Designing a minibinder for the Aquimonas DUF4390 domain-containing protein

The target, a DUF4390 domain-containing protein from Aquimonas: MASSSLHCASAERLRWSAAGLLMLLAGCGAVDAPRARIEDARRLQRGDSLQLEVQQQLEFQPLMLEALANGIGLRLDYHLQYCESAERAIRSLWLRYYPLAGEYEMRWEGEAQGRRFARRGSLLAALDRIRIELPARADKCELQLRVELERSALPAPLRFPALIGLQDWRLVSGTYRLPAVAAP

The starting binder: MSIPDLLLEHRWMMRMFEANSEEIVRKSESPEEARRLLERLFRFMEEYSKKIFRKIREEARKL

Here is the predicted structure of the unmutated complex.
């Protein structure tokens, strides 16, 4: 209570004080039990394509992992905004387990092939660092990025409020800002 | 998805549906609220089950 309400209104002060303290007073009204954090992002030129390499920490709740283990697909939406454009781009990453094959899969929506993993731990470790294709125009301009588990992609019964106690399916990051390269 | 994978998914979803139904009864403040919430949950489960059964039929045709 004491400092918490003020520290939400003063994000910059929060970062200053949180450097030496604990972020846990934090529940500025709830918003932040964000089970995701984008730790770093940088542009990579790979041949003739531009990519965004993202380092992130995703904390899947036990129910999410249980759903995954039972074949329920989980969709992570990466929300991108480029070059101060009002239009947002979304890139969707699907996680799925195939019980009969005994394999986990990570696949970008729209792509025919994904990456397969024999163990959940290997899938989760691969999620610590991912690469997102970027349009060439994003090479030097400011980028904004956040990730969330898209709850509307879950089977409808799992979206029912009484079942989920909203926190069980919440996985959302704050917005990460990658500054423009050639600032005047 | 194989047929066994789809059946496992559906079985798990039925367990979640059952748990959610029990929670609605336990937490609702009135019988009217419980009925309203259960009706919505039933509709969602019916929609989901229809999709799963459709996928199972599609896979079965490949046999």
């Amino acid at each position: 209570m004491a400092s918490s309400s003020l520290h939400c209104a003063s994000a910059e002060r929060l970062r200053w004080s949180a450097a030496g303290l604990l972020m846990l007073l934090a529940g500025c009204g709830a918003v932040d039990a964000p089970r995701a954090r984008i730790e770093d992002a940088r542009r990579l030129q790979r041949g003739d394509s531009l990519q965004l390499e993202v380092q992130q920490q995703l904390e899947f709740q036990p129910l999410m992992l249980e759903a995954l283990a039972n074949g329920i697909g989980l969709r992570l939406d990466y929300h991108l905004q480029y070059c101060e454009s009002a239009e947002r781009a979304i890139r969707s990453l699907w996680l799925r387990y195939y019980p009969l094959a005994g394999e986990y899969e990570m696949r970008w929506e729209g792509e025919a092939q994904g990456r397969r993993f024999a163990r959940r731990g290997s899938l989760l470790a691969a999620l610590d660092r991912i690469r997102i294709e970027l349009p060439a125009r994003a090479d030097k301009c400011e980028l904004q990025l956040r990730v969330e588990l898209e709850r509307s992609a879950l089977p409808a019964p799992l979206r029912f409020p009484a079942l989920i106690g909203l926190q069980d399916w919440r996985l959302v990051s704050g917005t990460y800002r990658l500054p423009a390269v050639a600032a005047p | 998805m194989s047929i066994p994978d789809l059946l496992l998914e559906h079985r798990w979803m039925m367990r979640m549906f059952e748990a959610n139904s029990e929670e609605i009864v336990r937490k609702s403040e009135s019988p009217e609220e419980a009925r309203r919430l259960l009706e919505r949950l039933f509709r969602f489960m019916e929609e989901y089950s229809k999709k799963i059964f459709r996928k199972i039929r599609e896979e079965a045709r490949k046999l």

All structures and changes in binding described here were computational predictions, with no measurement to confirm them.

1. The first variant put asparagine in place of Trp12 and valine in place of Met16, on the binder's first helix. Trp12 had lain against target Leu63, Glu66, Ala67, Asn70, Ile72 and Leu158, hydrogen bonding to Glu66, while Met16 touched Leu63 and Leu158. The variant ranked far worse and could not be placed reliably on the target. Smaller side chains probably left this largely hydrophobic patch uncovered, though neither edit could be blamed individually.

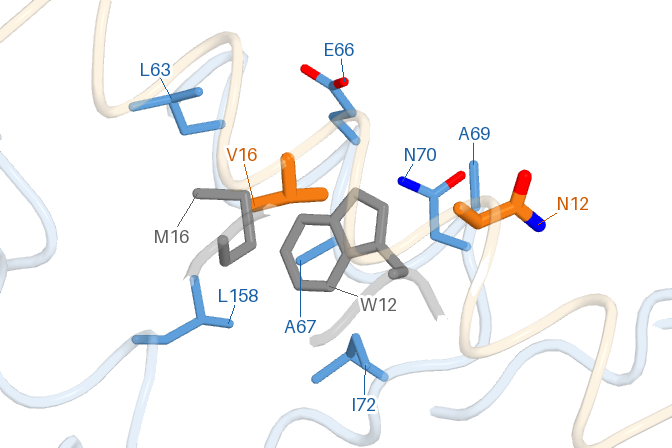
Asn12 and Val16 near target Leu63, Glu66, Ile72 and Leu158, with old side chains gray, new ones orange and target residues blue. Only one of the repeated predictions is pictured each time, with dashes for its possible hydrogen bonds; the text counts only contacts that most of the models share.

2. Next came phenylalanine in place of Met13 and tyrosine in place of Phe44, the latter on the second helix. Met13 had contacted target Ile72, Pro155, Pro157 and Leu158, and Phe44 had met Ala156, Pro157 and Phe160. Predicted binding was much worse, again without a trustworthy binding geometry. A rigid ring or an added hydroxyl may have crowded the surface around Pro157.

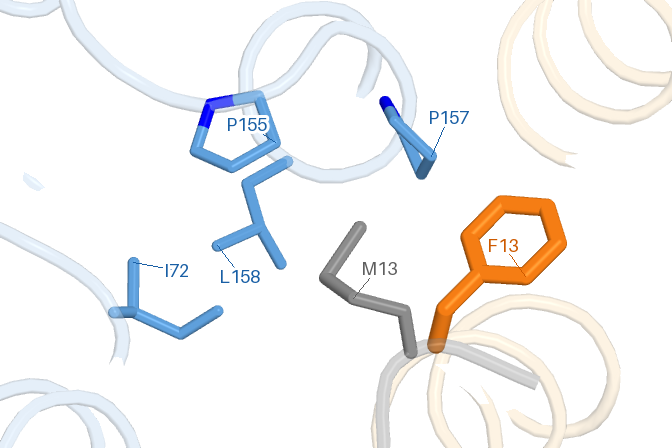
Phenylalanine at position 13, with target Ile72, Pro155, Pro157 and Leu158.

3. Isoleucine went in place of Asn20, a polar first-helix residue touching target Leu163. This edit was predicted to be advantageous, and the variant became the parent sequence. Ile20 rested on target Pro161 instead. A hydrocarbon side chain plausibly suited these nonpolar surroundings better than an amide, which gives up hydrogen bonds to water when buried.

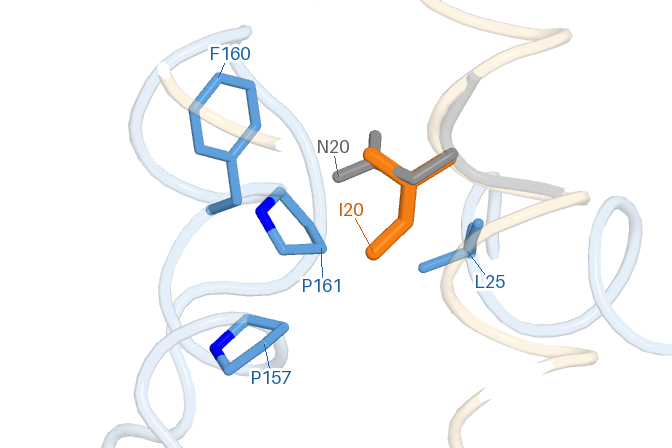
Isoleucine at position 20 near target Leu25, Phe160 and Pro161, with the old binder overlaid on the new pose.

4. Arginine in place of Glu9 reversed a first-helix charge beside target Ile72. The variant was predicted to bind far worse. Arg9 kept that contact and even added a hydrogen bond to the backbone of target Gly71. The contacts did not explain the loss, although this site may prefer a negative charge.

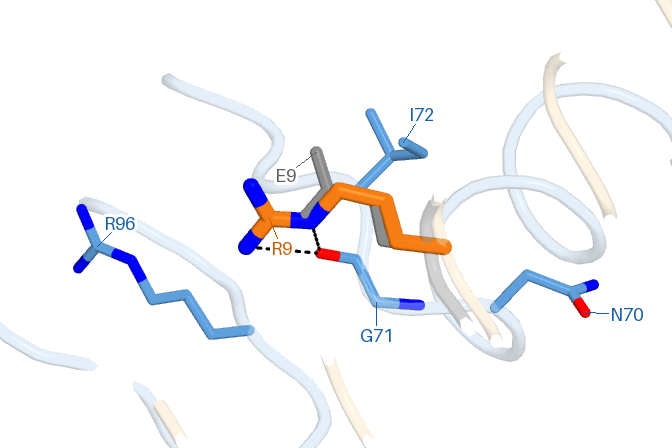
Arginine at position 9, with target Asn70, Gly71, Ile72 and Arg96.

5. In the parent sequence, Met16 reached target Leu25, Leu63 and Leu158. Glutamine in place of Met16 ranked far worse. Gln16 retained only Leu158. Since the two side chains are similar in length, the likely problem was a polar amide among leucines.

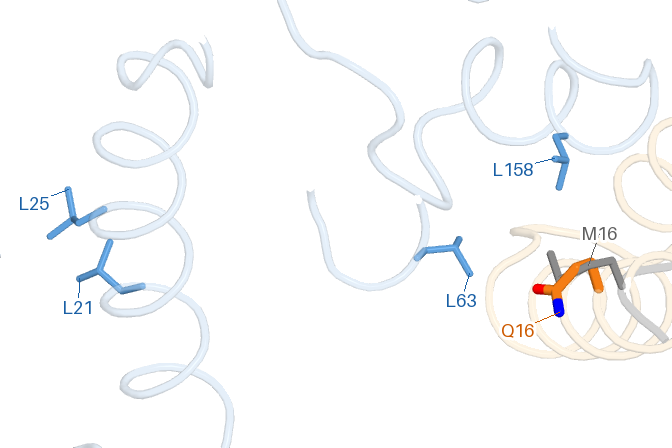
Glutamine at position 16, with target Leu21, Leu25, Leu63 and Leu158.

6. Leucine in place of Phe44 removed the binder's ring from beside target Ala156, Pro157 and Phe160. The edit was predicted to be tolerated, ranking about level with the parent sequence, which was retained. Leu44 touched the same residues, suggesting that hydrophobic cover mattered here more than aromaticity.

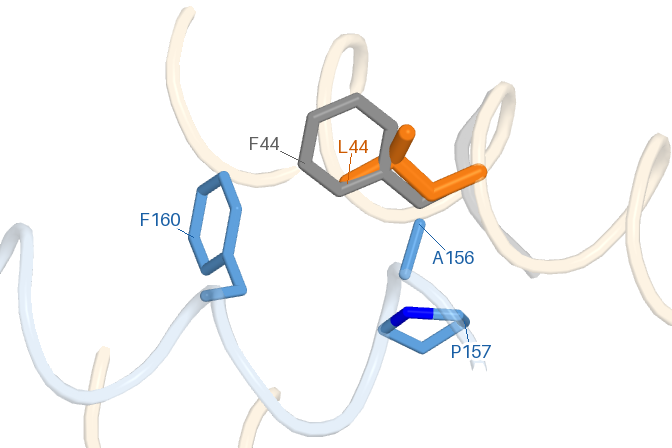
Leucine at position 44, with target Ala156, Pro157 and Phe160.

7. Phenylalanine was tried in place of Arg40, which leaned from the second helix onto target Phe160. The variant ranked worse. Phe40 still met Phe160, but the binder's Ile20 traded target Pro161 for Leu163. Perhaps a stiff ring disturbed packing that arginine's flexible chain had accommodated.

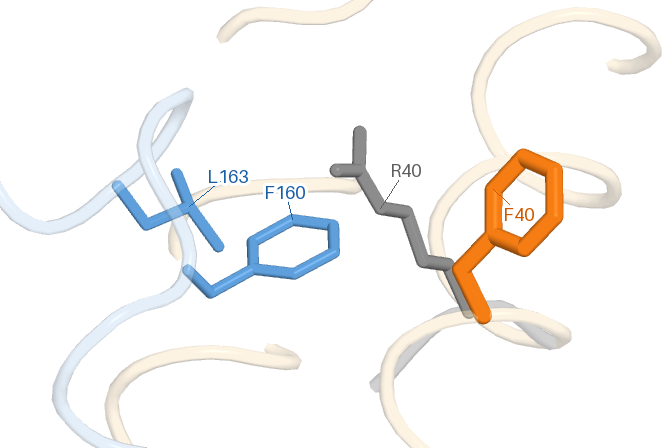
Phenylalanine at position 40, with target Phe160 and Leu163.

8. This variant combined phenylalanine in place of Arg40 with leucine in place of Phe44. Both old residues had touched target Phe160, and Phe44 also Ala156 and Pro157. Together the edits were predicted to be severely damaging. Both positions kept Phe160, but Leu44 missed Ala156. Elsewhere in the binder, Ile20 left target Pro161 and Asp5 lost its hydrogen bond to target Leu100, which Pro4 now touched. The drop exceeded what the separate edits suggested, so changing both neighbors may have shifted the whole binder.

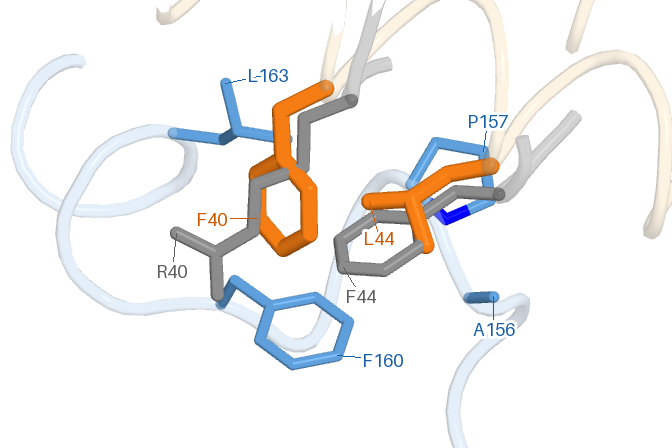
Phe40 and Leu44, with target Ala156, Pro157, Phe160 and Leu163.

9. Arginine in place of Glu9, next to target Ile72, was paired with glutamine in place of Met16, which met target Leu25, Leu63 and Leu158. This variant was predicted to bind much worse. Arg9 touched only Ile72 and Gln16 only Leu158. Each edit had been damaging alone, and evidently neither compensated for the other.

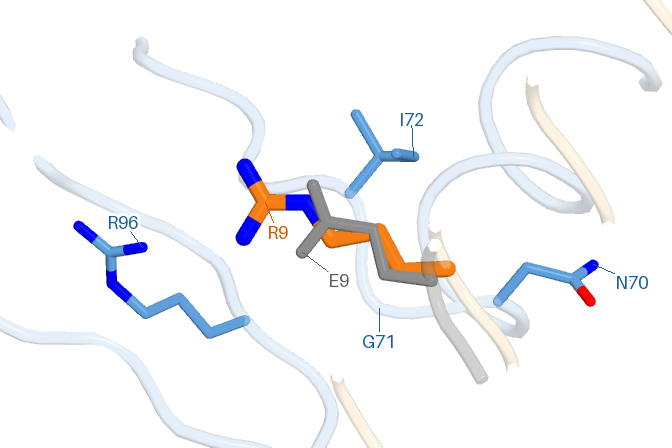
Arginine at position 9, with target Gly71, Ile72 and Arg96.

10. Valine in place of Ile20 trimmed a single carbon from the binder side chain resting on target Pro161. The variant ranked far worse. Val20 still touched Pro161, so the contacts offered no explanation. Alongside the asparagine comparison, the result suggested a need for sufficient hydrophobic bulk.

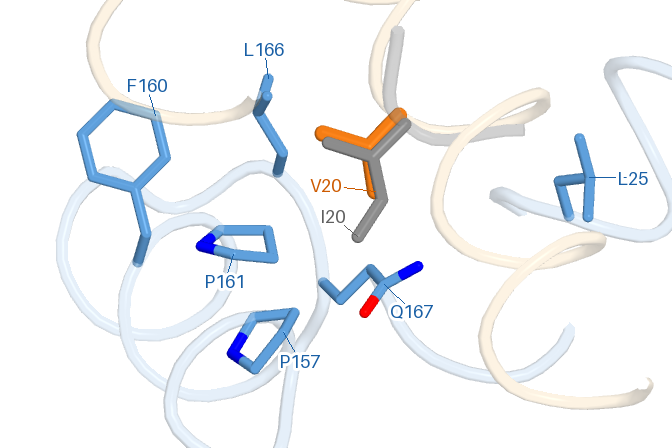
Valine at position 20, with target Leu25, Phe160, Pro161 and Leu166.

11. Valine in place of Leu8, a first-helix residue on target Pro99, came with leucine in place of Phe44, which lay on target Ala156, Pro157 and Phe160. The variant was predicted to bind better and became the parent sequence. Val8 kept Pro99 and added target Asn70, Leu44 preserved its predecessor's contacts, and the binder's Asp5 gained target Tyr98. A shorter side chain at position 8 may have let the helix settle closer. Leu44 alone had been neutral, but Val8 was never tested alone, so the gain could have required both.

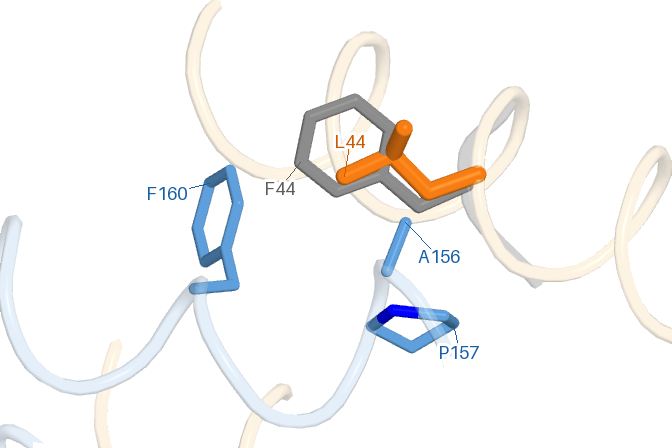
Leucine at position 44, with target Ala156, Pro157 and Phe160.

12. The next variant had arginine in place of Glu9, beside target Ile72, and isoleucine in place of Phe17, a first-helix residue without lasting target contact. It ranked worse. Arg9 kept Ile72 and hydrogen bonded to the target's Gly71 backbone, but lay near target Arg96. Ile17 reached target Pro157, while binder Met45 lost Pro157 and Met13 lost Ile72. Charge repulsion or this repacking could have been responsible.

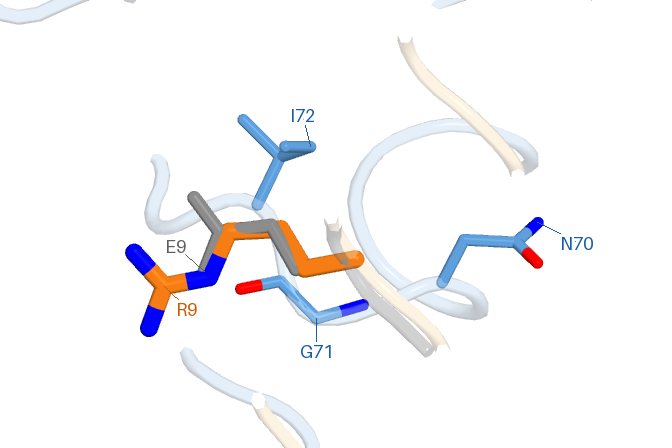
Arginine at position 9, with target Asn70, Gly71 and Ile72.

13. Arginine in place of Glu9, still neighboring target Ile72, was then tried alone on this parent sequence. The edit was predicted to be damaging. Arg9 again touched Ile72, bonded to the Gly71 backbone and approached target Arg96, so the preceding loss need not have involved Ile17. An unfavorable charge fitted every Arg9 variant, although the close approach to Arg96 appeared only with this parent sequence.

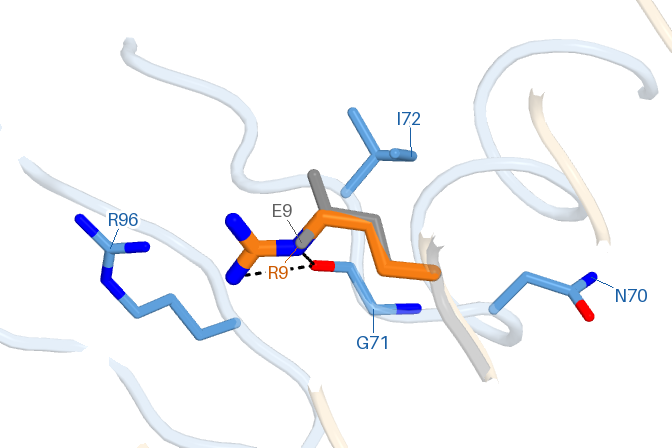
Arginine at position 9, with target Asn70, Gly71, Ile72 and Arg96.

14. Phenylalanine in place of Arg40, on target Phe160, was joined by aspartate in place of Glu47, a second-helix residue with no persistent target contact. Predicted binding was worse. Phe40 kept Phe160, which the binder's Ile20 now also touched, and Asp47 stayed clear of the target. The result echoed the earlier Phe40 variants, though aspartate's weaker tendency to form helices may have contributed.

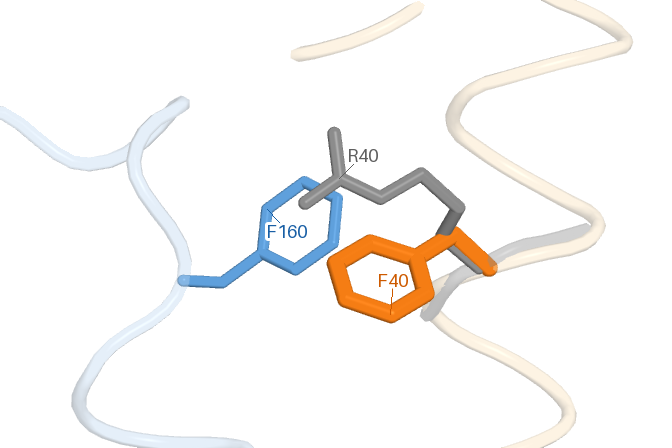
Phenylalanine at position 40 beside target Phe160, with the old binder overlaid on the new pose.

15. Leucine went in place of Asp5 and methionine in place of Leu37. Early in the first helix, Asp5 had touched target Tyr98 and Pro99 and hydrogen bonded to the Leu100 backbone; Leu37, on the second, had met target Phe160 and Ile164. The variant ranked far worse. Met37 kept those contacts, but Leu5 retained only Pro99, while binder Met1 lost Tyr98 and Val8 lost Pro99. Leucine's side chain cannot hydrogen bond, which probably loosened this end of the binder, though the edits were not separated.

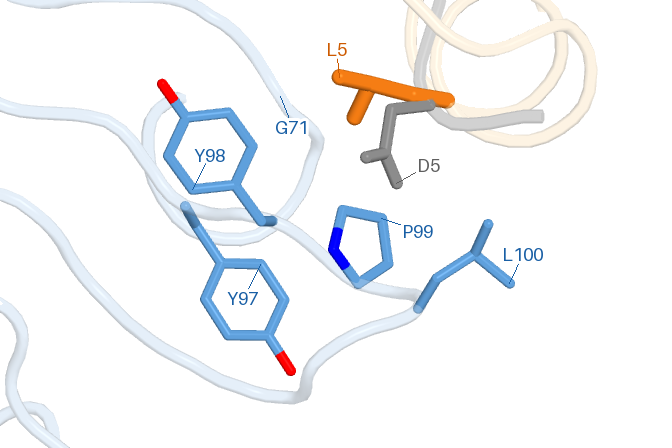
Leucine at position 5, with target Tyr98, Pro99 and Leu100.

The best design came from variant 11 and carried valine in place of Leu8, isoleucine in place of Asn20 and leucine in place of Phe44. It ranked far better than the starting binder, with a confidently predicted interface.

The final sequence: MSIPDLLVEHRWMMRMFEAISEEIVRKSESPEEARRLLERLFRLMEEYSKKIFRKIREEARKL

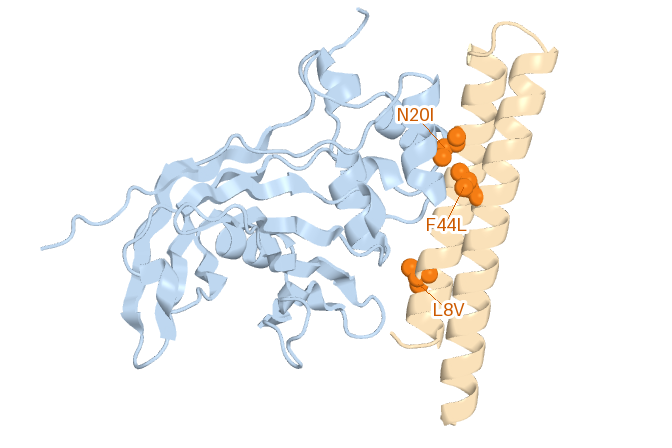
The whole final complex, with the target pale blue, the binder pale orange and side chains that differ from the start as orange spheres.

Overall, the predictions favored a hydrophobic binder face with a few polar residues at its edges. On the first helix, Trp12 and Met13 covered target Ile72 and Leu158, Met16 sat among target leucines, and isoleucine at position 20 met target Leu25 and Pro161. On the second, Leu37, Leu41, Leu44, Met45 and Tyr48 lined the target stretch around Pro157 and Phe160, with leucine or phenylalanine serving at position 44. At the edges, the predictions favored keeping binder Asp5 for the target's Leu100 backbone, Glu9 beside target Ile72 and Arg40 on target Phe160, and they supported a compact Val8 when paired with Leu44.

They argued against arginine at binder position 9, glutamine at 16, asparagine or valine at 20, and phenylalanine at 40. The evidence for preserving Asp5, Trp12 and Met13 was less direct, because each was changed only alongside another residue.